# Designing an antibody Fv against TonB

The target is the energy transducer TonB from Bacteroidota.

Target sequence: MGLEAFYKYIGANYKIPEEVTKNKLKGRVFASFIVEKDGSLSNIKILRDMGYGTGEEAVRVLKESPKWKPGKINGKPVRTMYSLPISIKSE

Starting Fv, numbered sequentially along each chain: VH: EVKLLESGPGLVAPSESLSITCTISGFSLTDYGVSWIRQPPGKGLEWLGVIDSDGIKDFNSLFKSRLSITRDNSKSQVFLEMDSLQTDDTAMYYCAKIRPLLIIDYWGQGTSVTVSS VL: EIVMTQSPKFMSTSIGDRVNITCKATQNVGNQVTWYQQKPGQSPQALIFLTSKRFTGVPARFTGSGSGTDFTLTINNVKSEDLADYFCLQNFLLPMTFGSGTKLEIK

Modelled complex:
């Protein structure tokens, strides 16, 4: 999947922790990961979160992610590391 | 056509505050956020902070204690405020549109701010 | 914070030449590097995002490459309008940080 489709996936599947909703908190979780040659995600790390389980939920959603389009050099797929900002906002 | 225009005071006395208004057109603040960057004379660019389309803000920690970013979506305006200015805060100040992954794509023309007694 | 070191700081070249500008990060930034052009008296304009993708309207003679810590902007067939300062930017970690800049002059 591409970047736009992936953000739609996050929006549909990220479960905002109760403490964030109760306290009307806003913030971002920054996650890094590697997109493998087959499009799977590996080496998922939380670079920054808001606490309250916001990082853990990001890990869960990323582990359940559909395959990404892998990066390519000279037409060949390569492993690519991304840093992904995920916006967390109570509704 | 995407356009951003900064409007600021030009000259600020030391220890006083700076307020800059970014007026945007060609996109909605509910669709895309705005980042602030400055360029001191003869030097490189410094990222100051961002307010994204969802209203979430992030700041460069070097400036966070004296920096405020707010917006008025109905007026298509974003505001930068900075307190306790010193002479090394003299710079060209830019607002810029961001896209997903916080990538900066369109820049305003900039407004010059000189901090001098 | 992540420091982005550009080289060279200054370059003088001729029309038609191929120019390489490098940017080195103090830690792995994946592919999250953007390149900007700033012509004299103008604000920056975006050239390349995500290491190698051109922004709309950017001529094909501008290309980007690299990964991890080492990144290159290549200008093929330099033209007189390419006289500018060039900057890289990483947005892998906040604060976003710019390279120190490369001034390109045309002989």
């Amino acid at each position: 999947m591409g970047l736009e489709a992936f953000y739609k996936y996050i929006g549909a599947n990220y479960k905002i922790p109760e403490e964030v909703t109760k306290n009307k908190l806003k913030g971002r979780v920054f996650a890094s990961f590697i997109v493998e040659k087959d499009g799977s995600l590996s080496n998922i790390k939380i670079l920054r979160d808001m606490g309250y389980g916001t990082g853990e939920e990001a890990v869960r959603v990323l582990k359940e992610s559909p395959k990404w389009k892998p990066g390519k050099i000279n037409g060949k797929p390569v492993r690519t590391m991304y840093s992904l900002p995920i916006s967390i906002k109570s509704e | 056509e995407v356009k951003l225009l900064e409007s600021g005071p030009g000259l600020v006395a030391p220890s006083e505050s700076l307020s800059i208004t970014c007026t945007i057109s060609g996109f909605s603040l509910t669709d895309y956020g705005v980042s602030w960057i400055r360029q001191p004379p003869g030097k490189g660019l410094e990222w100051l902070g961002v307010i994204d389309s969802d209203g979430i803000k992030d700041f460069n920690s070097l400036f966070k204690s004296r920096l405020s970013i707010t917006r008025d979506n109905s007026k298509s305006q974003v505001f930068l405020e900075m307190d306790s200015l010193q002479t090394d805060d003299t710079a060209m100040y830019y607002c810029a549109k961001i896209r997903p992954l916080l990538i900066i794509d369109y820049w305003g023309q900039g407004t010059s701010v000189t901090v001098s007694s | 914070e992540i420091v982005m070191t550009q080289s060279p700081k200054f370059m003088s070249t001729s029309i038609g030449d191929r120019v390489n500008i490098t940017c080195k990060a103090t830690q792995n930034v994946g592919n999250q590097v953007t390149w900007y052009q700033q012509k004299p008296g103008q604000s920056p304009q975006a050239l390349i995002f995500l290491t190698s993708k051109r922004f709309t309207g950017v001529p094909a003679r501008f290309t980007g490459s690299g990964s991890g810590t080492d990144f290159t902007l290549t200008i093929n067939n330099v033209k007189s309008e390419d006289l500018a300062d060039y900057f890289c930017l990483q947005n892998f970690l906040l604060p976003m940080t710019f390279g120190s800049g490369t001034k390109l002059e045309i002989k």

All structures and outcomes described here are predictions from a model, and none has been checked by experiment.

## Contacts in the CDR3 loops

The first candidate changes heavy-chain Leu101, which rests against target Leu3 and Leu84, to Lys. It scores below the starting design, and no reliable pose emerges. A charged amine is probably a poor partner for two leucines.

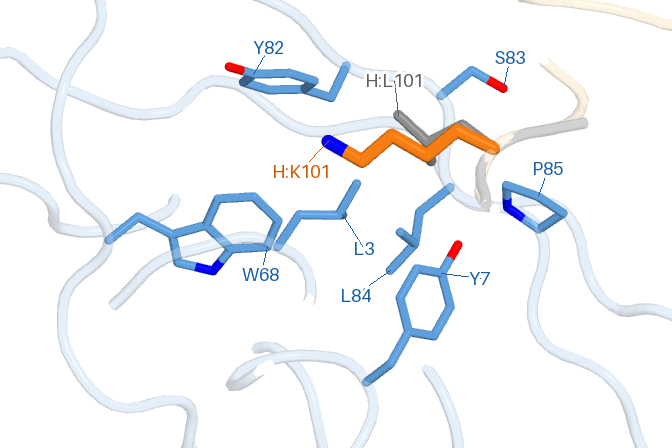
Heavy-chain Leu101 to Lys, overlaid on the earlier pose near target Leu3 and Leu84, with the old side chain gray, the new one orange and target residues blue. These views use one predicted model apiece and draw its polar contacts as dashes; the text counts only contacts that most of the models share.

Light-chain Phe92 lies against target Ser32, Leu47, Met81, Tyr82 and Ser83, and makes a backbone hydrogen bond to Ser83. With Phe92 to Ser, computed binding goes down. The pose becomes uncertain, likely because serine covers little of the surface that the ring covers.

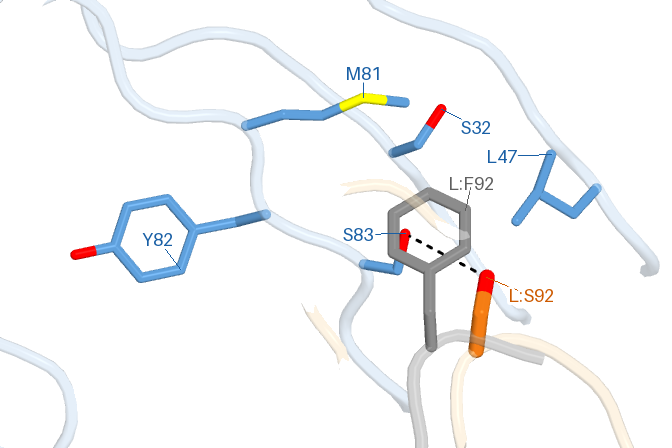
Light-chain Phe92 to Ser, with target Leu47, Met81 and Ser83.

The next candidate combines heavy-chain Asp58 to Lys, Pro100 to Tyr and Leu102 to Thr. Asp58 forms salt bridges with target Arg28 and Arg48, Pro100 grazes target Leu3, and Leu102 contacts target Phe30. The combination is predicted to be deleterious and has no dependable pose. Charge reversal beside the arginines is a plausible cause, but the edits cannot be separated here.

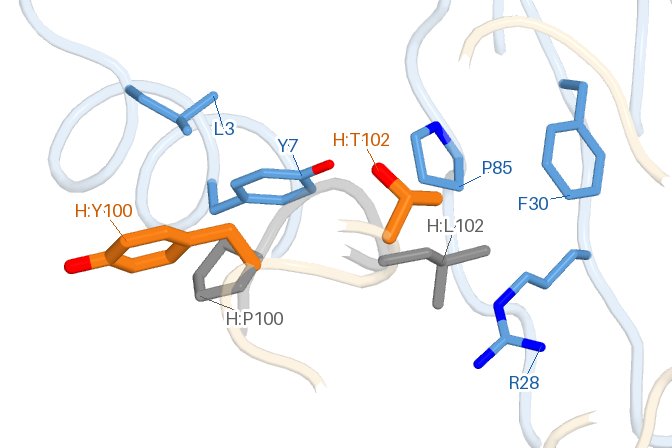
Heavy-chain Pro100 to Tyr and Leu102 to Thr, overlaid on the earlier pose near target Leu3, Tyr7 and Phe30.

## Polar contacts in CDR-H2 and CDR-L1

Heavy-chain Asp52 sits against target Arg28 and forms a salt bridge with it. Changing Asp52 to Asn decreases predicted affinity and leaves the complex poorly defined. Asparagine has nearly the same shape but is neutral, which suggests that the charge matters.

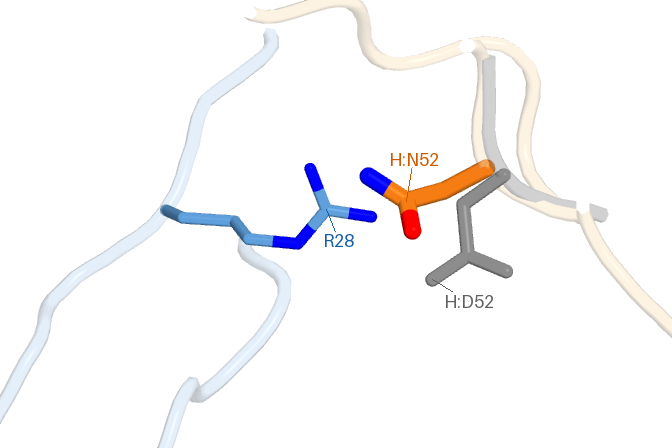
Heavy-chain Asp52 to Asn, overlaid on the earlier pose beside target Arg28.

Light-chain Gln32 touches target Ser83 and hydrogen-bonds to its backbone. The Gln32 to Ala candidate is inferior by the score, and the model cannot place it with confidence. A methyl group cannot replace the amide's hydrogen bond, which may explain the loss. The starting sequence remains the working design.

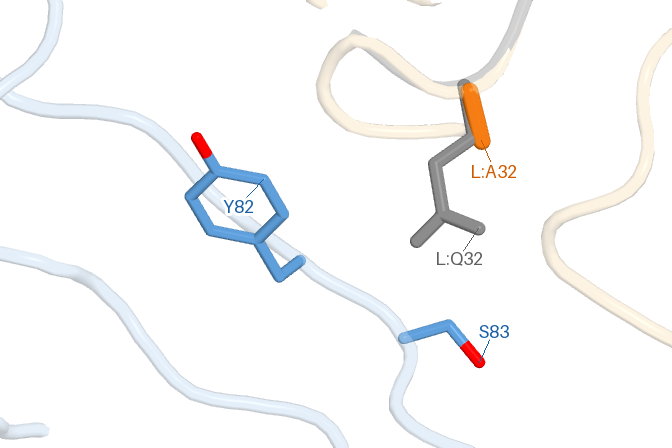
Light-chain Gln32 to Ala, overlaid on the earlier pose near target Tyr82 and Ser83.

Heavy-chain Asp54 makes a hydrogen bond to target Ser87 and a backbone hydrogen bond to target Lys89. With Asp54 to Leu, computed binding goes up, and this candidate becomes the working design. Leu54 keeps the backbone bond, while heavy-chain Asp52 takes over the bond to Ser87. Elsewhere, light-chain Phe92 loses touch with target Ser32. With Ser87 still satisfied, the gain may come from no longer having to strip water from a carboxylate at position 54.

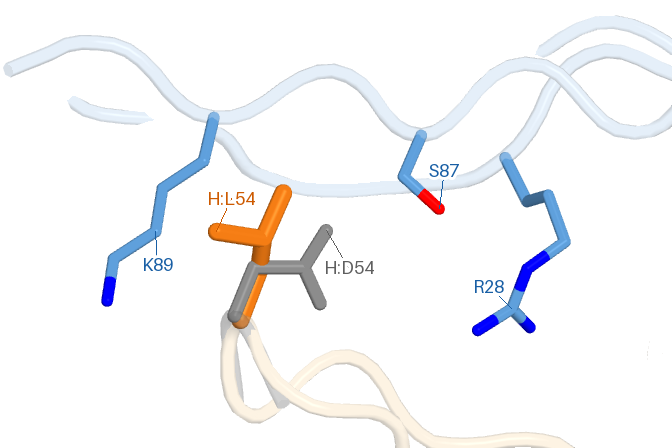
Heavy-chain Asp54 to Leu, with target Arg28, Ser87 and Lys89.

## Side-chain packing along the target's strands

In the working design, light-chain Phe92 still covers target Leu47, Met81, Tyr82 and Ser83. The edit Phe92 to Leu scores far below it and yields no trustworthy pose. Hydrophobicity alone seems insufficient here; the size or flat face of the ring probably counts too.

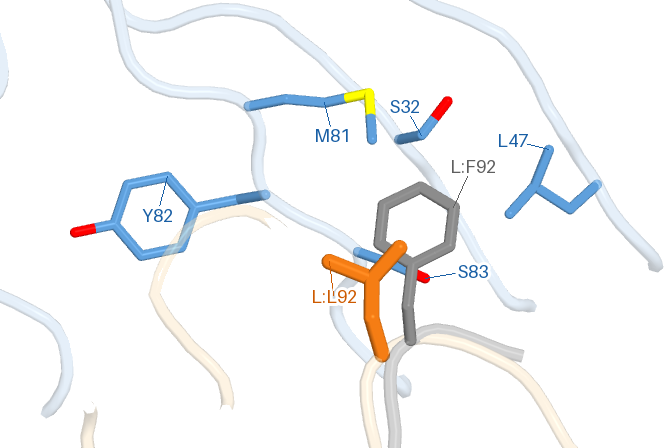
Light-chain Phe92 to Leu, with target Leu47, Met81 and Tyr82.

Heavy-chain Ile56 now contacts target Lys26, Gly27, Arg28 and Ser87, with a backbone hydrogen bond to Arg28. Trimming Ile56 to Val is predicted to be beneficial, and the edit is carried forward. Valine keeps all of these interactions except the contact with Lys26. In CDR-H3, heavy-chain Leu101 gains contact with target Tyr82, and heavy-chain Leu102 with target Pro85. Removing a carbon may let the whole heavy chain settle more closely.

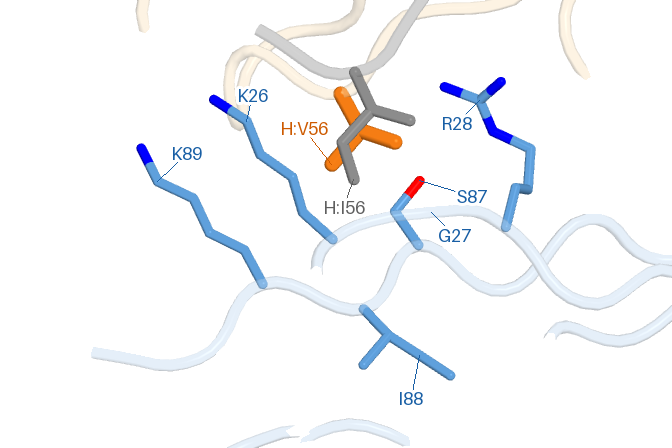
Heavy-chain Ile56 to Val, with target Lys26, Gly27, Arg28 and Ser87.

Heavy-chain Lys57 to Asp, Pro100 to Gln and Leu102 to Phe are tried together. Lys57 only brushes target Arg28, Pro100 now rests on target Tyr7, and Leu102 meets target Phe30 and Pro85. Predicted affinity increases, and all three edits enter the working design.

Asp57 remains peripheral, near target Lys26 and Arg28. Gln100 reaches Glu4 as well as Tyr7 on the target's helix, and Phe102 adds Arg28 to the contacts with Phe30 and Pro85. Heavy-chain Gly55 also gains a backbone hydrogen bond to Lys26, and light-chain Leu93 a contact with Phe30. Better charge matching and broader packing could both contribute, but no single edit can take the credit.

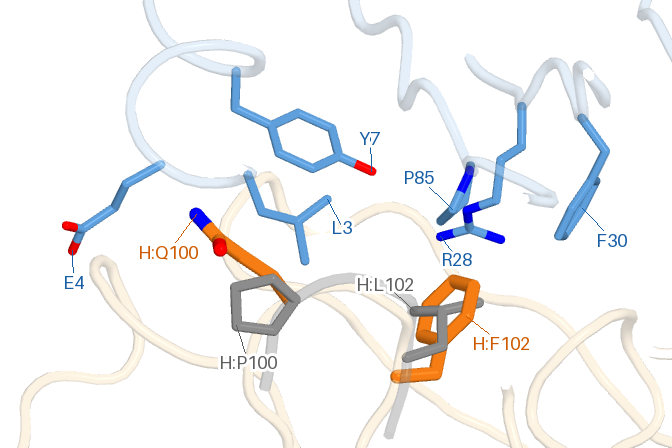
Heavy-chain Leu102 to Phe and Pro100 to Gln, with target Glu4, Tyr7, Arg28, Phe30 and Pro85.

Light-chain Phe92, now against target Leu47, Met81 and Ser83, is changed to Gln. Computed binding goes down sharply. Glutamine keeps the contact and backbone hydrogen bond with Ser83 but loses Leu47 and Met81, and heavy-chain Gln100 separates from target Tyr7. Since the backbone bond survives, the ring's value appears to lie in its nonpolar packing.

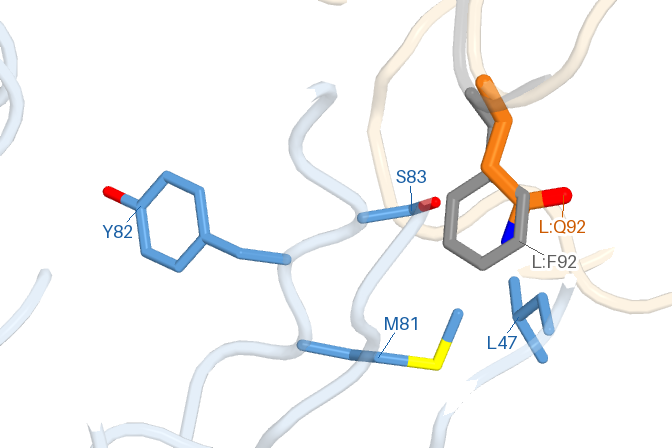
Light-chain Phe92 to Gln, with target Leu47, Met81 and Ser83.

Heavy-chain Val56 sits on target Gly27 and Arg28 and retains the backbone hydrogen bond to Arg28. Val56 to Asp is far inferior by the score, with no well-defined pose. A nearby arginine does not guarantee a home for an acid: this side chain lies close against the strand, where a carboxylate would probably be costly to bury.

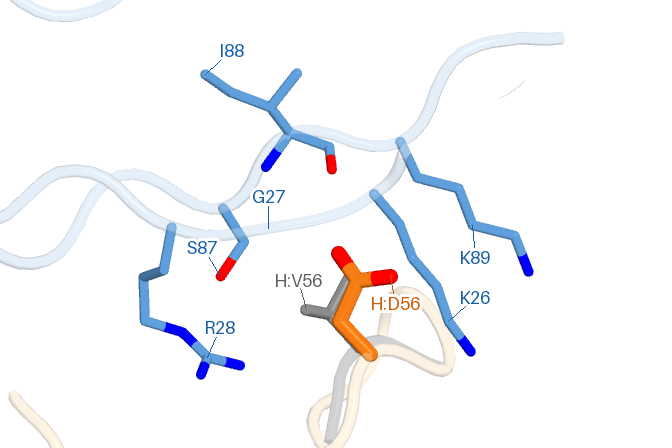
Heavy-chain Val56 to Asp, overlaid on the earlier pose near target Gly27 and Arg28.

## Across the heavy-chain and light-chain loops

Another candidate joins heavy-chain Leu54 to Asn and Phe102 to Met with light-chain Gly30 to Arg. Leu54 now leans on target Ser87 and keeps its backbone bond to Lys89, Phe102 covers target Arg28, Phe30 and Pro85, and Gly30 skims target Met81. Predicted affinity decreases greatly, and the binder's placement is unresolved. Lost heavy-chain packing or crowding by the new arginine could be responsible.

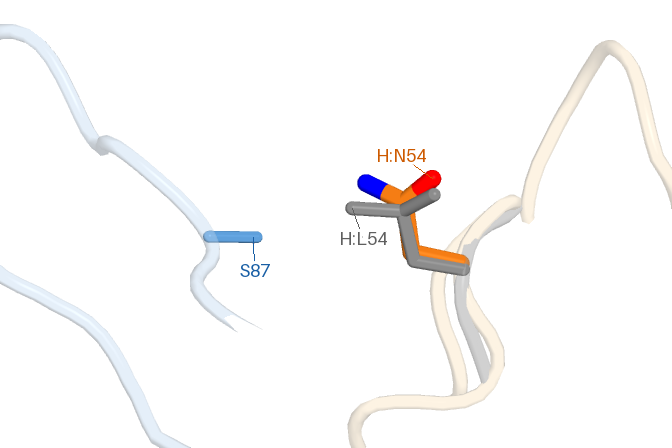
Heavy-chain Leu54 to Asn, overlaid on the earlier pose beside target Ser87.

Heavy-chain Asp58 to Phe is combined with light-chain Phe92 to Leu and Leu93 to Val. Asp58 pairs with target Arg28 and Arg48, Phe92 covers target Leu47, Met81 and Ser83, and Leu93 touches target Phe30 and Leu47. This candidate scores far below the working design.

The binder adopts a different pose. Phe58 lands on target Ile34, Arg79, Thr80 and Met81, Leu92 on target Leu3 and Tyr82, and Val93 on target Thr80 and Tyr82. Losing the salt bridges and the ring together probably releases the original orientation, and the new contacts do not appear to compensate.

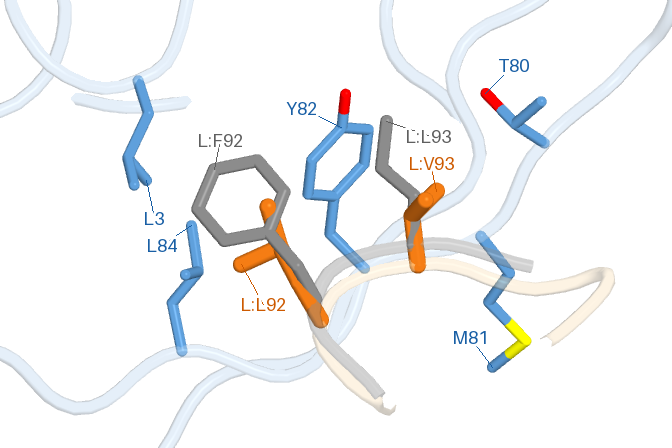
Light-chain Phe92 to Leu and Leu93 to Val, with the old binder overlaid on the new pose near target Leu3, Thr80 and Tyr82.

## Around target Arg28 and Met81

Heavy-chain Asp57 to Trp, Asp58 to Trp and Phe102 to Asp come as a set. All three old residues lie near target Arg28: Asp57 lightly, Asp58 through its salt bridges to Arg28 and Arg48, and Phe102 while also covering Phe30 and Pro85. The set is predicted to be strongly deleterious, and no credible pose is found. Bulky rings replace acids beside a basic patch while an acid replaces a ring on a nonpolar one, so several mismatches may add up.

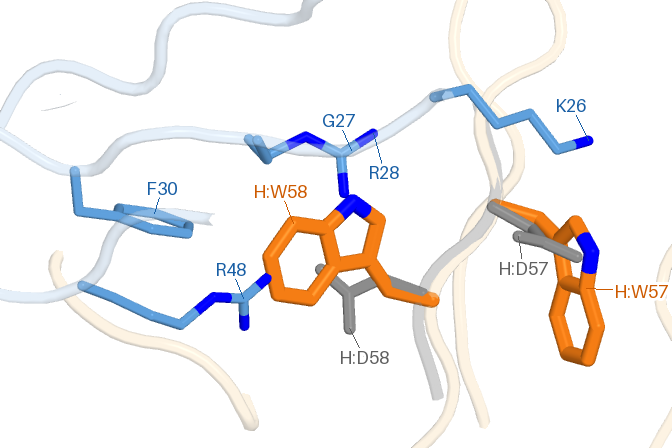
Heavy-chain Asp58 to Trp and Asp57 to Trp, overlaid on the earlier pose near target Lys26, Arg28 and Arg48.

Heavy-chain Asp58 to Lys is now tested alone, at the position that bridges target Arg28 and Arg48. Computed binding goes down steeply, and the pose is uncertain. Lysine cannot form those salt bridges and likely repels both arginines. This supports the suspicion about the same edit in the earlier combination.

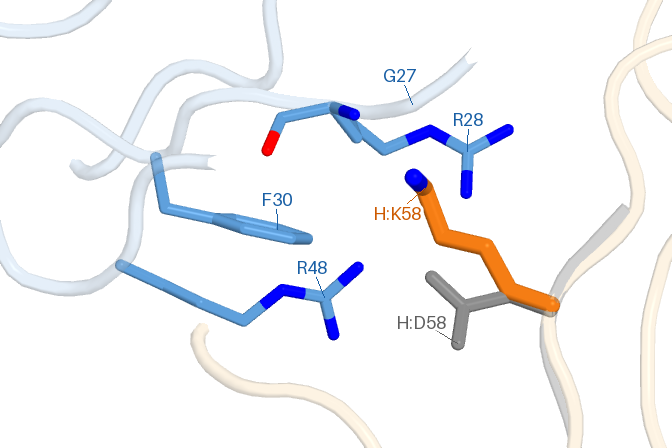
Heavy-chain Asp58 to Lys, overlaid on the earlier pose near target Arg28 and Arg48.

Heavy-chain Gln100 to Leu accompanies light-chain Gly30 to Asp and Phe92 to Asp. Gln100 contacts target Glu4 and Tyr7, Gly30 lies just within reach of target Met81, and Phe92 rests on target Leu47, Met81 and Ser83. The candidate is much inferior by the score and lacks a reliable pose. Given the single edits at position 92, losing the ring could be enough to explain this, so little is learned about the other two edits.

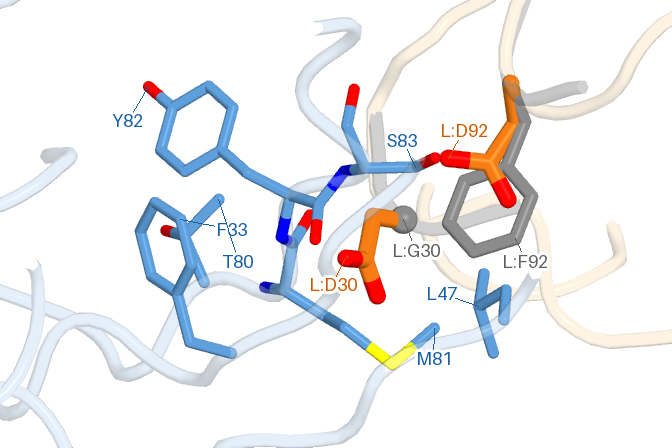
Light-chain Phe92 to Asp and Gly30 to Asp, overlaid on the earlier pose near target Leu47, Met81 and Ser83.

Heavy-chain Val56 to Ile and Phe102 to Leu restore starting residues, alongside heavy-chain Asp58 to Ser. Val56 touches target Gly27 and Arg28, Phe102 spans target Arg28, Phe30 and Pro85, and Asp58 holds the salt bridges to Arg28 and Arg48. Predicted affinity decreases by a wide margin, with no settled pose. Ile56 and Leu102 were both compatible with a defined pose earlier, making the loss of Asp58 the leading suspect, though this candidate does not isolate it.

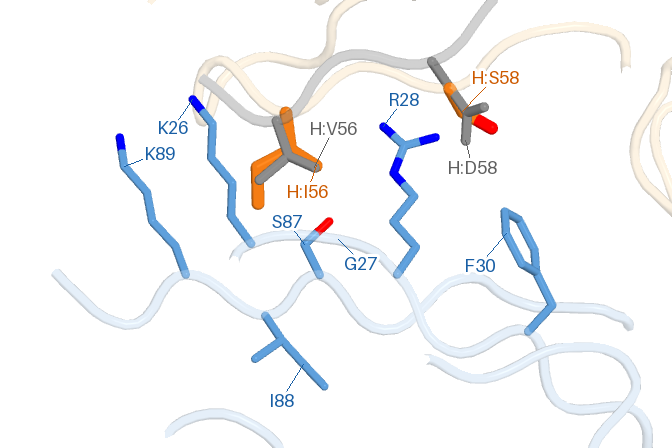
Heavy-chain Val56 to Ile and Asp58 to Ser, with target Gly27, Arg28 and Phe30.

## The whole interface

The best design overall carries heavy-chain Asp54 to Leu, Ile56 to Val, Lys57 to Asp, Pro100 to Gln and Leu102 to Phe, with the light chain unchanged. It scores far above the starting design, although its predicted interface is only moderately confident.

Final sequence: VH: EVKLLESGPGLVAPSESLSITCTISGFSLTDYGVSWIRQPPGKGLEWLGVIDSLGVDDFNSLFKSRLSITRDNSKSQVFLEMDSLQTDDTAMYYCAKIRQLFIIDYWGQGTSVTVSS VL: EIVMTQSPKFMSTSIGDRVNITCKATQNVGNQVTWYQQKPGQSPQALIFLTSKRFTGVPARFTGSGSGTDFTLTINNVKSEDLADYFCLQNFLLPMTFGSGTKLEIK

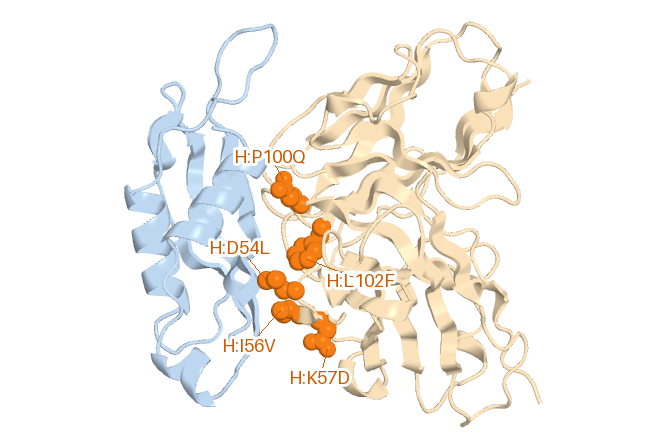
The final complex, with the target pale blue, the binder pale orange and side chains that differ from the start as orange spheres.

Against this target, the predictions favor acids at heavy-chain 52 and 58, paired with target Arg28 and, for Asp58, Arg48. Between them, nonpolar side chains do well: Leu54 by target Ser87 and a compact Val56 on target Gly27 and Arg28, with the loop making backbone hydrogen bonds to the target.

In CDR-H3, they favor heavy-chain Leu101 against target Leu3 and Leu84. Phe102 over target Phe30 and Pro85, Gln100 at the helix and Asp57 in CDR-H2 are supported only as a group.

On the light chain, they favor the Phe92 ring against target Leu47 and Met81, and the Gln32 amide bonded to the backbone of target Ser83. Light-chain Leu93 and Leu94 add packing on target Phe30, though neither is tested alone.

The edits to avoid, by these predictions, are neutralizing heavy-chain Asp52, reversing the charge of heavy-chain Asp58, placing an acid at heavy-chain 56 or a lysine at heavy-chain 101, and giving up the light-chain Gln32 amide or Phe92 ring.